The target is the bacterial 4'-phosphopantetheinyl transferase Npt.

Target sequence: MSPTAASNGGMASAPEESTSGPSGNSALARALAALLPSGAVVVSATEDVAGALRPGEGDSLARAVPSRVAEFTTGRSCAHHALELMGVPTATIGRGGRGEPLWPGGVVGSITHCEGLRAAAVARAGDVASLGIDAEPHLPLPEGVVDLTLTPPERRRLAELHRTVPDVAWGRVVFSLKEAVYKLWYPLRHEWLGFEEVDTVVNPDGTFAVALPRPLGVGDQRVMTVHGRWAVTGGFVLTAAALDCAKQPRL

Starting nanobody, numbered sequentially rather than by an antibody scheme: EVQLVESGGGVVQPGGSLRLSCAASGFTISDYSMYWYRQAAGIERELIASIYRSGRTEYVDSVKGRFTISRDNSENTMYLQMNSLRAEDTGLYYCASFHIDYDGSSSRYELYWGQGTLVTVSS

Computed backbone of the complex, before any changes:
């Protein structure tokens, strides 16, 4: 039994796509929020919006094709809506040296795009040290890409998953969670993390763990494993990972 | 406008050596992971050697110790040195480049291929 897809995943008990523009109440926004710590706010859109970016947000788009402009604009609209829902004053979301979103002070977040879906997740930096989300079409990876996404140990583990749960595109799930982990990693390390540098375990119950090649610092702790969750719903693979801020017991 | 052009294939006796070249244009090879694949008749393409952005290399068991992948960044060219060749090494050899461009929100990827160079190991 698939842990995330088997309950009501393949059967619609309510409309999964109740709105097309940025919304925190869509079926996909709720599904992605369920993969994150409580207090995270998710907004998604299934169609691109016509609208203006905030001042300075569009500077990198001068040479972008119209589809890139549309997905970027919609992703930023989702992010701004999520900040509003969280009660954060509206501000320009900058771009770092690798294009990463530069969130307002006190906020961490992640933005994702794929065909048919844009989404943003935000959380208070006091509760969550970093997070990453990813959305992909629920389709097998192209053959050459599978080899480049999975290490040999991962391929062996996924072959067993495929035998027991054949309806999940496991290669796609691993591709997606590695993207989510990279988005969590980069704001803390400011360095590349290759697909070959990690070791991934994915479970049918909708969880995963990724062993890192180098630690992440969270307060006094050194984290060598990132945990996350995945789901297949609405024709998408959704993945999310978060590092909660550790609470230390008092003496 | 990304192009990969293999050369250096040919006919060689068992135990012999060949050096394949993959000349790249339209990108800087040190910015991406590069790969060699092999395809024998009637069989799917097989990844045989990798060189990552870091310079770290990786090989499948059947070629470890016999094949060496390398690159010359000044020539924008990747190589495969093949020693101790065996009949089962016969096939088309392709270079490939996997481009993942992260824009802060999502990755875009493209897998580029050369047209292949034929290696025949026969007595």
């Amino acid at each position: 039994m698939s842990p995330t897809a088997a309950s009501n995943g393949g059967m619609a008990s309510a409309p999964e796509e109740s709105t097309s523009g940025p919304s925190g109440n869509s079926a996909l926004a709720r599904a992605l929020a369920a993969l994150l710590p409580s207090g995270a706010v998710v907004v998604s859109a299934t169609e691109d919006v016509a609208g203006a970016l905030r001042p300075g947000e569009g500077d990198s788009l001068a040479r972008a094709v119209p589809s890139r402009v549309a997905e970027f604009t919609t992703g930023r609209s989702c992010a701004h809506h999520a900040l509003e829902l969280m009660g954060v004053p509206t501000a320009t979301i900058g771009r770092g040296g690798r294009g990463e979103p530069l969130w307002p002070g006190g906020v961490v977040g992640s933005i994702t795009h794929c065909e048919g879906l844009r989404a943003a997740a935000v959380a208070r930096a006091g509760d969550v040290a970093s997070l990453g989300i990813d959305a992909e079409p629920h389709l097998p990876l192209p053959e050459g890409v599978v080899d480049l996404t999975l290490t040999p140990p991962e391929r062996r583990r996924l072959a067993e998953l495929h035998r027991t749960v054949p309806d999940v595109a496991w290669g796609r799930v691993v591709f997606s969670l590695k993207e989510a982990v990279y988005k969590l990693w980069y704001p803390l390390r400011h360095e590349w993390l290759g697909f070959e540098e990690v070791d991934t375990v994915v479970n049918p119950d909708g969880t995963f763990a990724v062993a890192l090649p180098r630690p992440l610092g969270v307060g006094d702790q050194r984290v060598m494993t990132v945990h996350g969750r995945w789901a297949v719903t609405g024709g998408f693979v959704l993945t999310a990972a978060a590092l909660d801020c550790a609470k230390q017991p008092r003496l | 406008e990304v192009q990969l052009v293999e050369s250096g294939g040919g006919v060689v006796q068992p135990g012999g050596s060949l050096r394949l070249s993959c000349a790249a244009s339209g990108f800087t090879i040190s910015d991406y992971s590069m790969y060699w694949y092999r395809q024998a008749a009637g069989i799917e393409r097989e990844l045989i050697a990798s060189i990552y952005r870091s310079g770290r290399t990786e090989y499948v068991d059947s070629v470890k110790g016999r094949f060496t992948i390398s690159r010359d960044n000044s020539e924008n060219t990747m190589y495969l040195q093949m020693n101790s060749l065996r009949a089962e090494d016969t096939g088309l050899y392709y270079c490939a480049s996997f481009h993942i461009d992260y824009d802060g929100s999502s990755s875009r990827y493209e897998l580029y291929w050369g047209q292949g160079t034929l290696v025949t190991v026969s007595s």

All structures and changes in binding described here are computed, and none has been measured.

## Candidate 1: S107N + R108Q

With S107N + R108Q in the binder's CDR3, predicted affinity roughly matches the starting design. S107 only grazes the target's E179, whereas N107 hydrogen-bonds to its D134 and E136. Q108 gives up a salt bridge to target E71 but removes a positive charge near target R68. These effects may cancel, and the starting design stays.

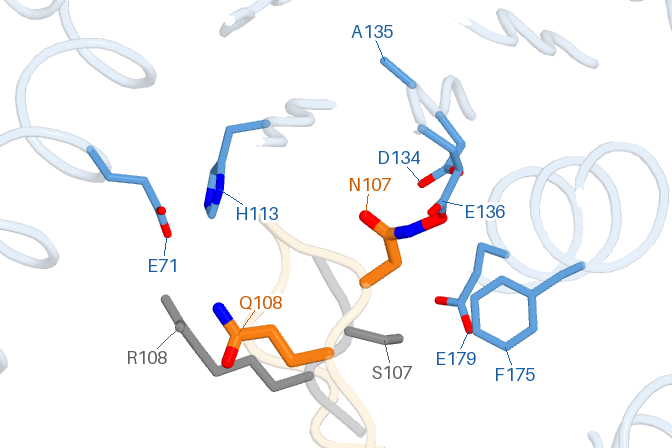
S107N + R108Q near target E71, D134, E136 and E179, with old side chains gray, new ones orange and target residues blue. The close-ups each come from a single predicted structure, whose polar contacts are dashed; the text counts only contacts that most of the models share.

## Candidate 2: S33D + E58S

If the binder undergoes S33D + E58S, its complex with Npt is predicted to form more readily. In CDR1, D33 replaces a serine with no stable partner and puts a negative charge near target E196, hardly an obvious benefit. Position 58 in CDR2 makes no lasting contact either way. However, binder R56 gains a salt bridge to target E196, and binder Y109 a hydrogen bond to target R172, so the benefit may be indirect. Both substitutions carry forward.

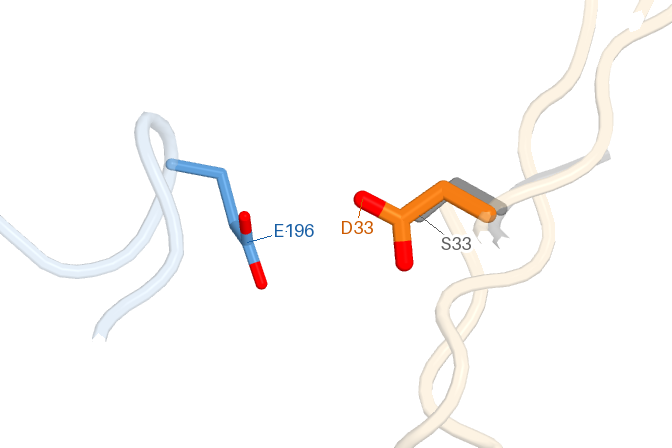
S33D beside target E196.

## Candidate 3: Y102E + E110R

Let's talk about Y102E + E110R in CDR3. The pair is predicted to hurt binding badly. Y102 hydrogen-bonds to target E179 and rests against target Y182 and W192, and glutamate trades all that for a salt bridge to target R98. Position 110 stays off the target, so the lost tyrosine is the likelier cause, though it is not isolated here. Neither is kept.

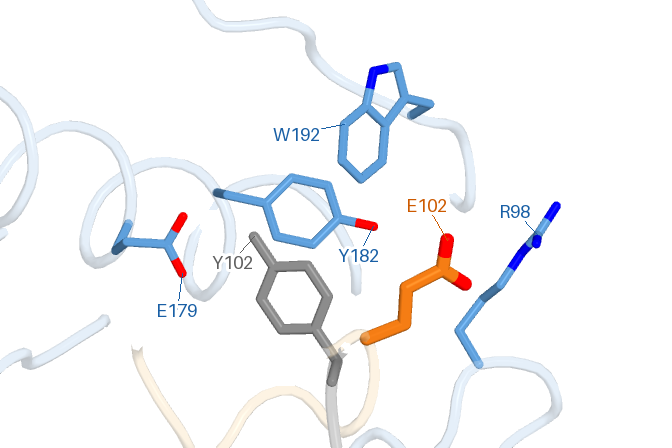
Y102E with target R98, E179, Y182 and W192.

## Candidate 4: S107Y + Y112L

It seems that S107Y + Y112L, placed in CDR3 of the best design so far, is unfavorable to predicted binding. Unlike the loosely engaged serine, Y107 lies against target E179, Y182 and K183, while position 112 has no regular partner before or after. Binder I100 shifts from target F195 to W192, and binder S105 loses its hydrogen bond to target H113. The bulky ring may be displacing its neighbors, and the pair is dropped.

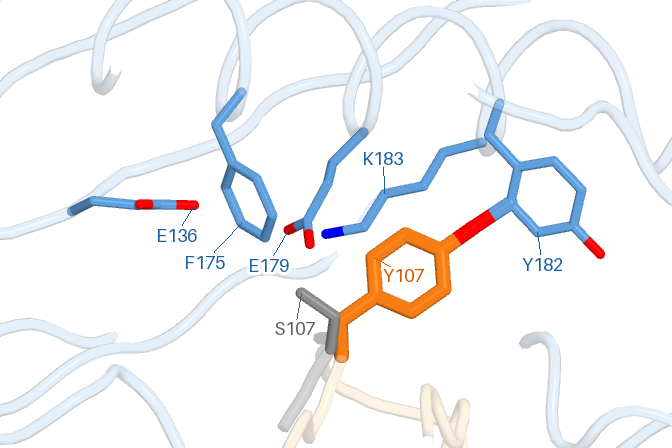
S107Y among target E179, Y182 and K183.

## Candidate 5: L111M

With L111M on the binder, predicted affinity rises relative to the best design so far. This CDR3 leucine touches target G144, V145 and L148, and methionine retains only G144 and L148. Its flexible side chain might fit this helical surface more comfortably, but the contacts don't explain the gain. L111M carries forward.

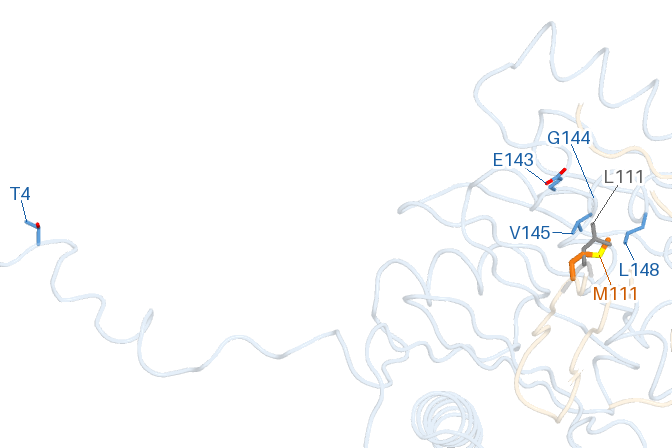
L111M against target G144, V145 and L148.

## Candidate 6: Y35F + R53L

If the binder takes on Y35F + R53L, the complex is expected to form less readily. In CDR1, F35 sits against target L148 just as tyrosine does. In CDR2, R53 leans on target W192, a contact leucine fails to keep. That packing may be worth more than relieving the repulsion between R53 and target R98, although the lost hydroxyl could also matter. Neither is kept.

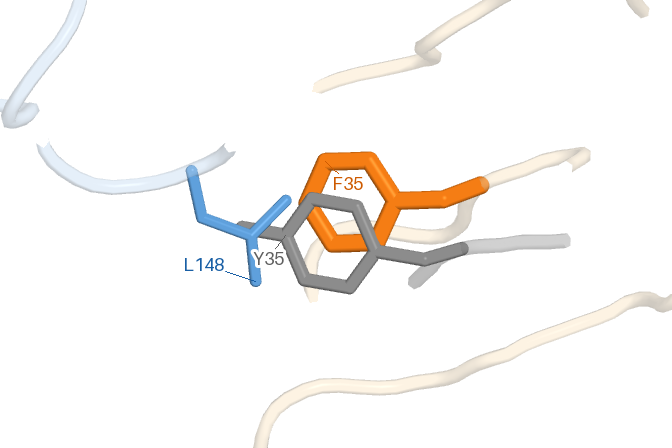
Y35F next to target L148.

## Candidate 7: Y102V

Consider Y102V. It weakens modelled binding and is set aside. In the best design so far, this CDR3 tyrosine hydrogen-bonds to target E179 and nestles against target Y182, K183 and W192. Valine only brushes Y182 and the target loop from R98 to E100. Together with the glutamate candidate, this suggests that the site rewards tyrosine's reach, ring and hydroxyl.

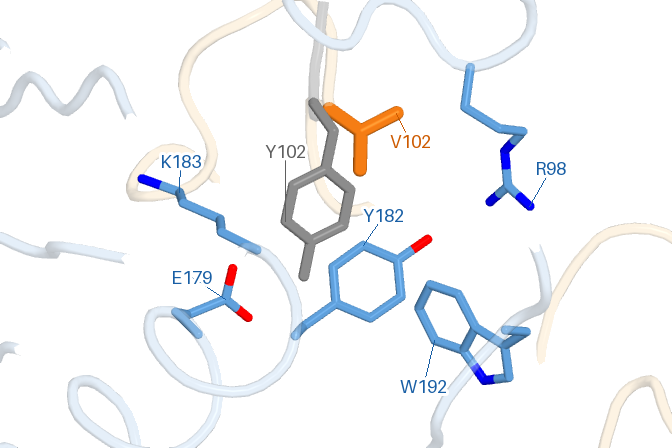
Y102V with target E179, Y182, K183 and W192.

## Candidate 8: F98M + S105R

In the prediction, F98M + S105R in CDR3 appears strongly unfavorable to binding. M98 keeps phenylalanine's contacts with target V145, L148 and F195 but misses F175. R105 gives up serine's hydrogen bond to target H113 and presses a positive charge against target R68. The framework also loses its links from R45 to target E143 and from L47 to target D147. Either substitution could be responsible, and both are discarded.

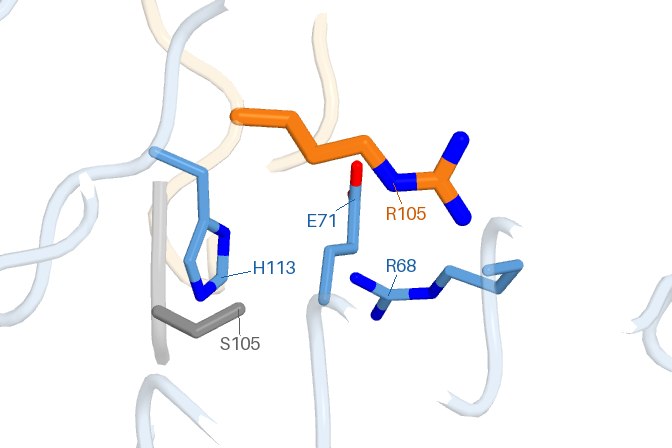
S105R near target R68, E71 and H113, with the old binder overlaid on the new pose.

## Candidate 9: D103A + S106A

With D103A + S106A in CDR3, computed affinity is about level with the best design so far, which stays unchanged. A103 loses aspartate's salt bridge to target R68, while A106 settles against target T112 and H113, which serine only skims. Binder S107 also gains a hydrogen bond to target E179. The gains may offset the loss, or the salt bridge may contribute little.

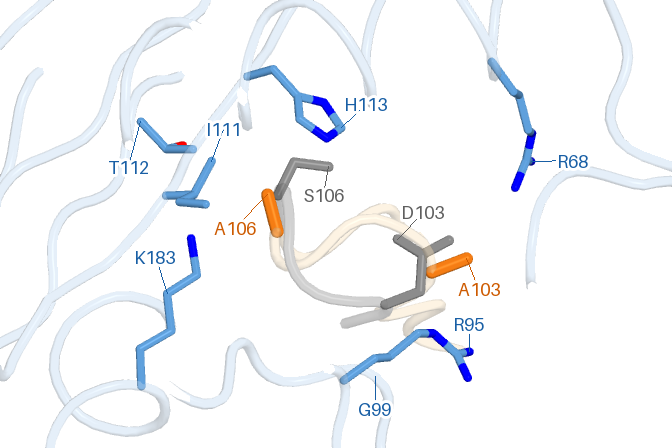
D103A + S106A near target R68, R95, T112 and H113.

## Candidate 10: D101Y

If the binder undergoes D101Y, the complex is predicted to form far less readily, so D101 stays. This CDR3 aspartate hardly reaches target R68, and tyrosine finds no stable partner, so direct contacts don't explain the drop. Elsewhere, binder Y37, L47 and F98 lose contacts with target G144, D147 and F175, respectively. Perhaps aspartate supports a loop shape that seats the rest of the binder.

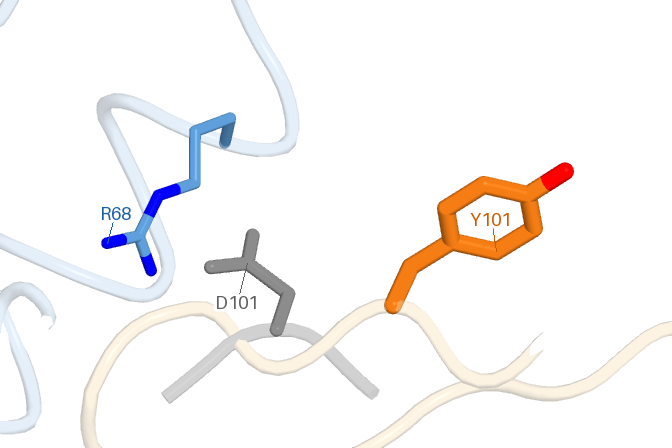
D101Y with target R68.

## Candidate 11: S58D + R108Y

Let's look at S58D + R108Y. It is predicted to hurt binding and is not adopted. Position 58 in CDR2 remains out of contact. In CDR3, Y108 still touches target E71 but cannot replace arginine's salt bridge to it, and the packing against target R68 disappears. The framework links to target E143 and D147 go too. Losing arginine is a plausible cause, but so is returning an acid to position 58.

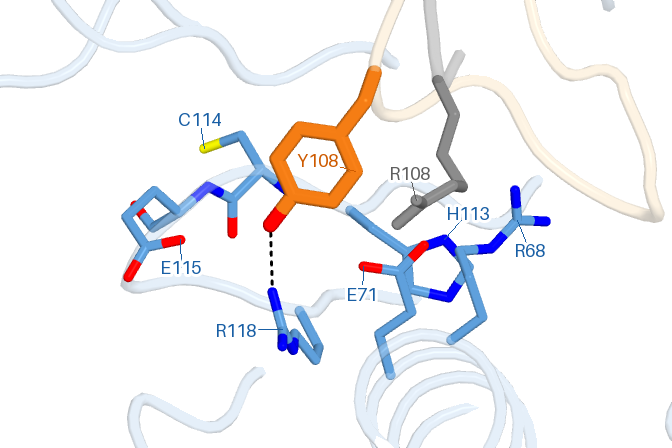
R108Y near target R68, E71 and H113.

## Candidate 12: S105T + M111L

It seems that S105T + M111L in CDR3 works against predicted binding. T105 keeps the hydrogen bond to target H113 and adds packing there and on target I111. L111, like methionine, touches target G144 and L148, but the binder loses contacts with target E143, D147 and F175. Candidate 5 makes the return to leucine the natural suspect, without clearing threonine. Neither is kept.

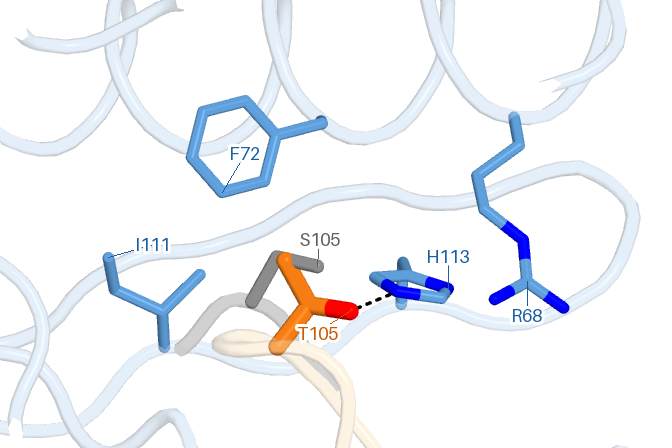
S105T beside target I111 and H113.

## Candidate 13: Y52L

With Y52L on the binder, predicted affinity falls far below the best design so far. The CDR2 tyrosine lies against target E196, whereas leucine makes no lasting contact. Binder R108 and M111 also lose packing against target R68 and G144, respectively, suggesting that the ring helps position the whole binder. Y52 stays.

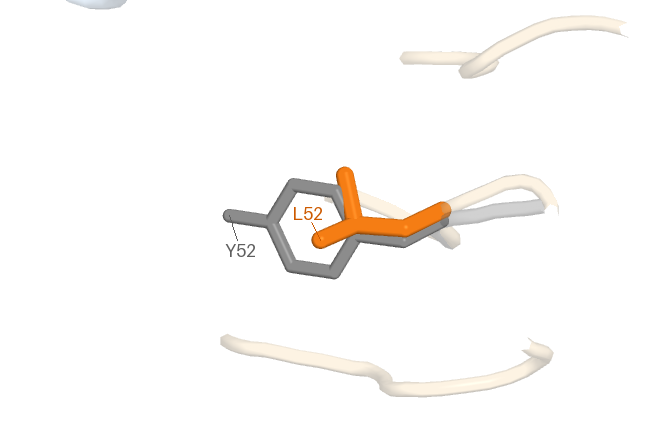
Y52L with the old binder overlaid on the new pose and no target residue close enough to draw.

## Candidate 14: R56G + S106G

If the binder receives R56G + S106G, the complex is expected to form more readily. G56 in CDR2 gives up arginine's salt bridge to target E196. G106 in CDR3, like serine, only skims target T112, H113 and K183. Nearby, binder G104 gains a backbone hydrogen bond to target R76 and binder S107 bonds to target E179, while binder S105 releases target H113. Glycine's backbone freedom may let the loop settle better, though neither substitution is tested alone. Both carry forward.

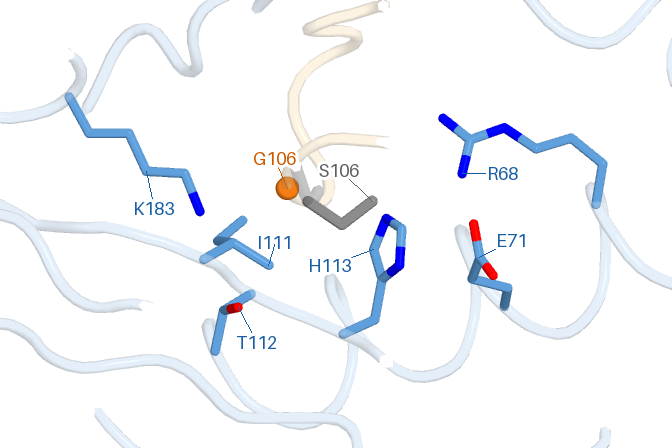
S106G near target I111, T112, H113 and K183.

## Candidate 15: F98G + M111H

Now take F98G + M111H in CDR3. It is predicted to hurt binding severely and is dropped. Beforehand, F98 sits among target V145, L148, F175 and F195, with M111 against target G144 and L148. The variant cannot be placed reliably, so its contacts are unknown. Removing the ring and adding a more polar side chain probably leaves this hydrophobic patch poorly covered.

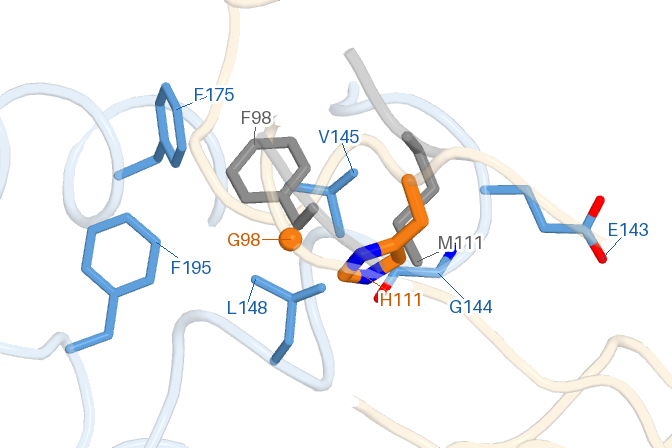
F98G + M111H laid onto the earlier design's pose, near target G144, V145, L148, F175 and F195.

## Candidate 16: I100K + Y109I

Placed in the best design so far, I100K + Y109I looks highly unfavorable to modelled binding. In CDR3, I100 rests on target E179 and F195, while lysine scarcely reaches E179 despite its opposite charge. I109 keeps contact with target F175 but loses tyrosine's hydrogen bonds to target E136 and R172. Binder Y102 also loses its bond to E179. Both substitutions plausibly contribute, and neither is kept.

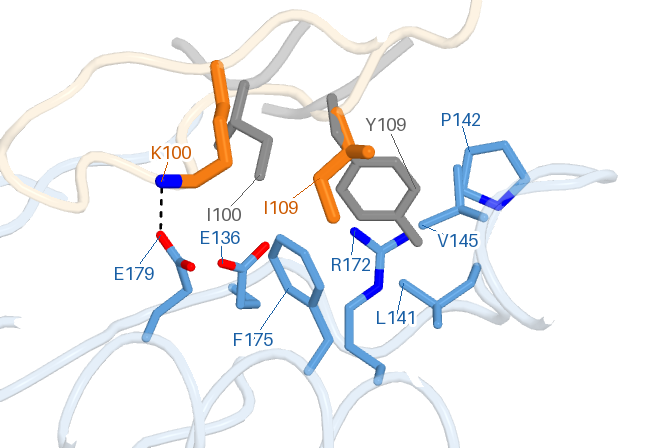
I100K + Y109I near target E136, R172, F175 and E179, with the old binder overlaid on the new pose.

## The final design and what Npt favors

The overall best is candidate 14, which carries S33D + R56G + E58S + S106G + L111M. It is predicted to bind far better than the starting design, and its interface is modelled with confidence.

Final sequence: EVQLVESGGGVVQPGGSLRLSCAASGFTISDYDMYWYRQAAGIERELIASIYRSGGTSYVDSVKGRFTISRDNSENTMYLQMNSLRAEDTGLYYCASFHIDYDGSGSRYEMYWGQGTLVTVSS

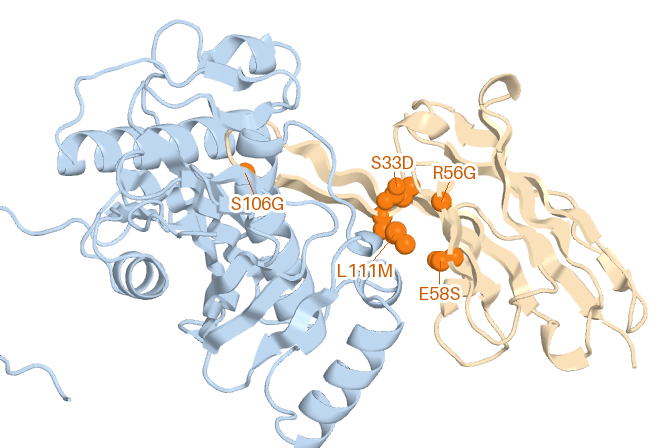
The final complex, with the target pale blue, the binder pale orange and side chains that differ from the start as orange spheres.

The predictions favor hydrophobic CDR3 side chains, F98, I100 and M111, over the target surface formed by G144, V145, L148, F175 and F195. Beside them, they favor tyrosines that both pack and hydrogen-bond: Y102 at target E179 and Y182, and Y109 at target E136, R172 and F175. In CDR2, Y52 rests on target E196 and R53 on target W192, while framework Y37, R45 and L47 hold the target stretch from E143 to D147. Binder D103 and R108 pair with target R68 and E71, though each can be replaced without a clear predicted cost in some combinations.

Single substitutions give the firmest support to Y52, D101, Y102 and M111, and the other preferences are inferred from pairs or contacts. The predictions favor keeping binder positions 105 to 107 small, and they argue against removing the interface's aromatic rings or putting charges at 100, 102 or 105. They also advise against treating a residue with little target contact, such as D101, as free to change.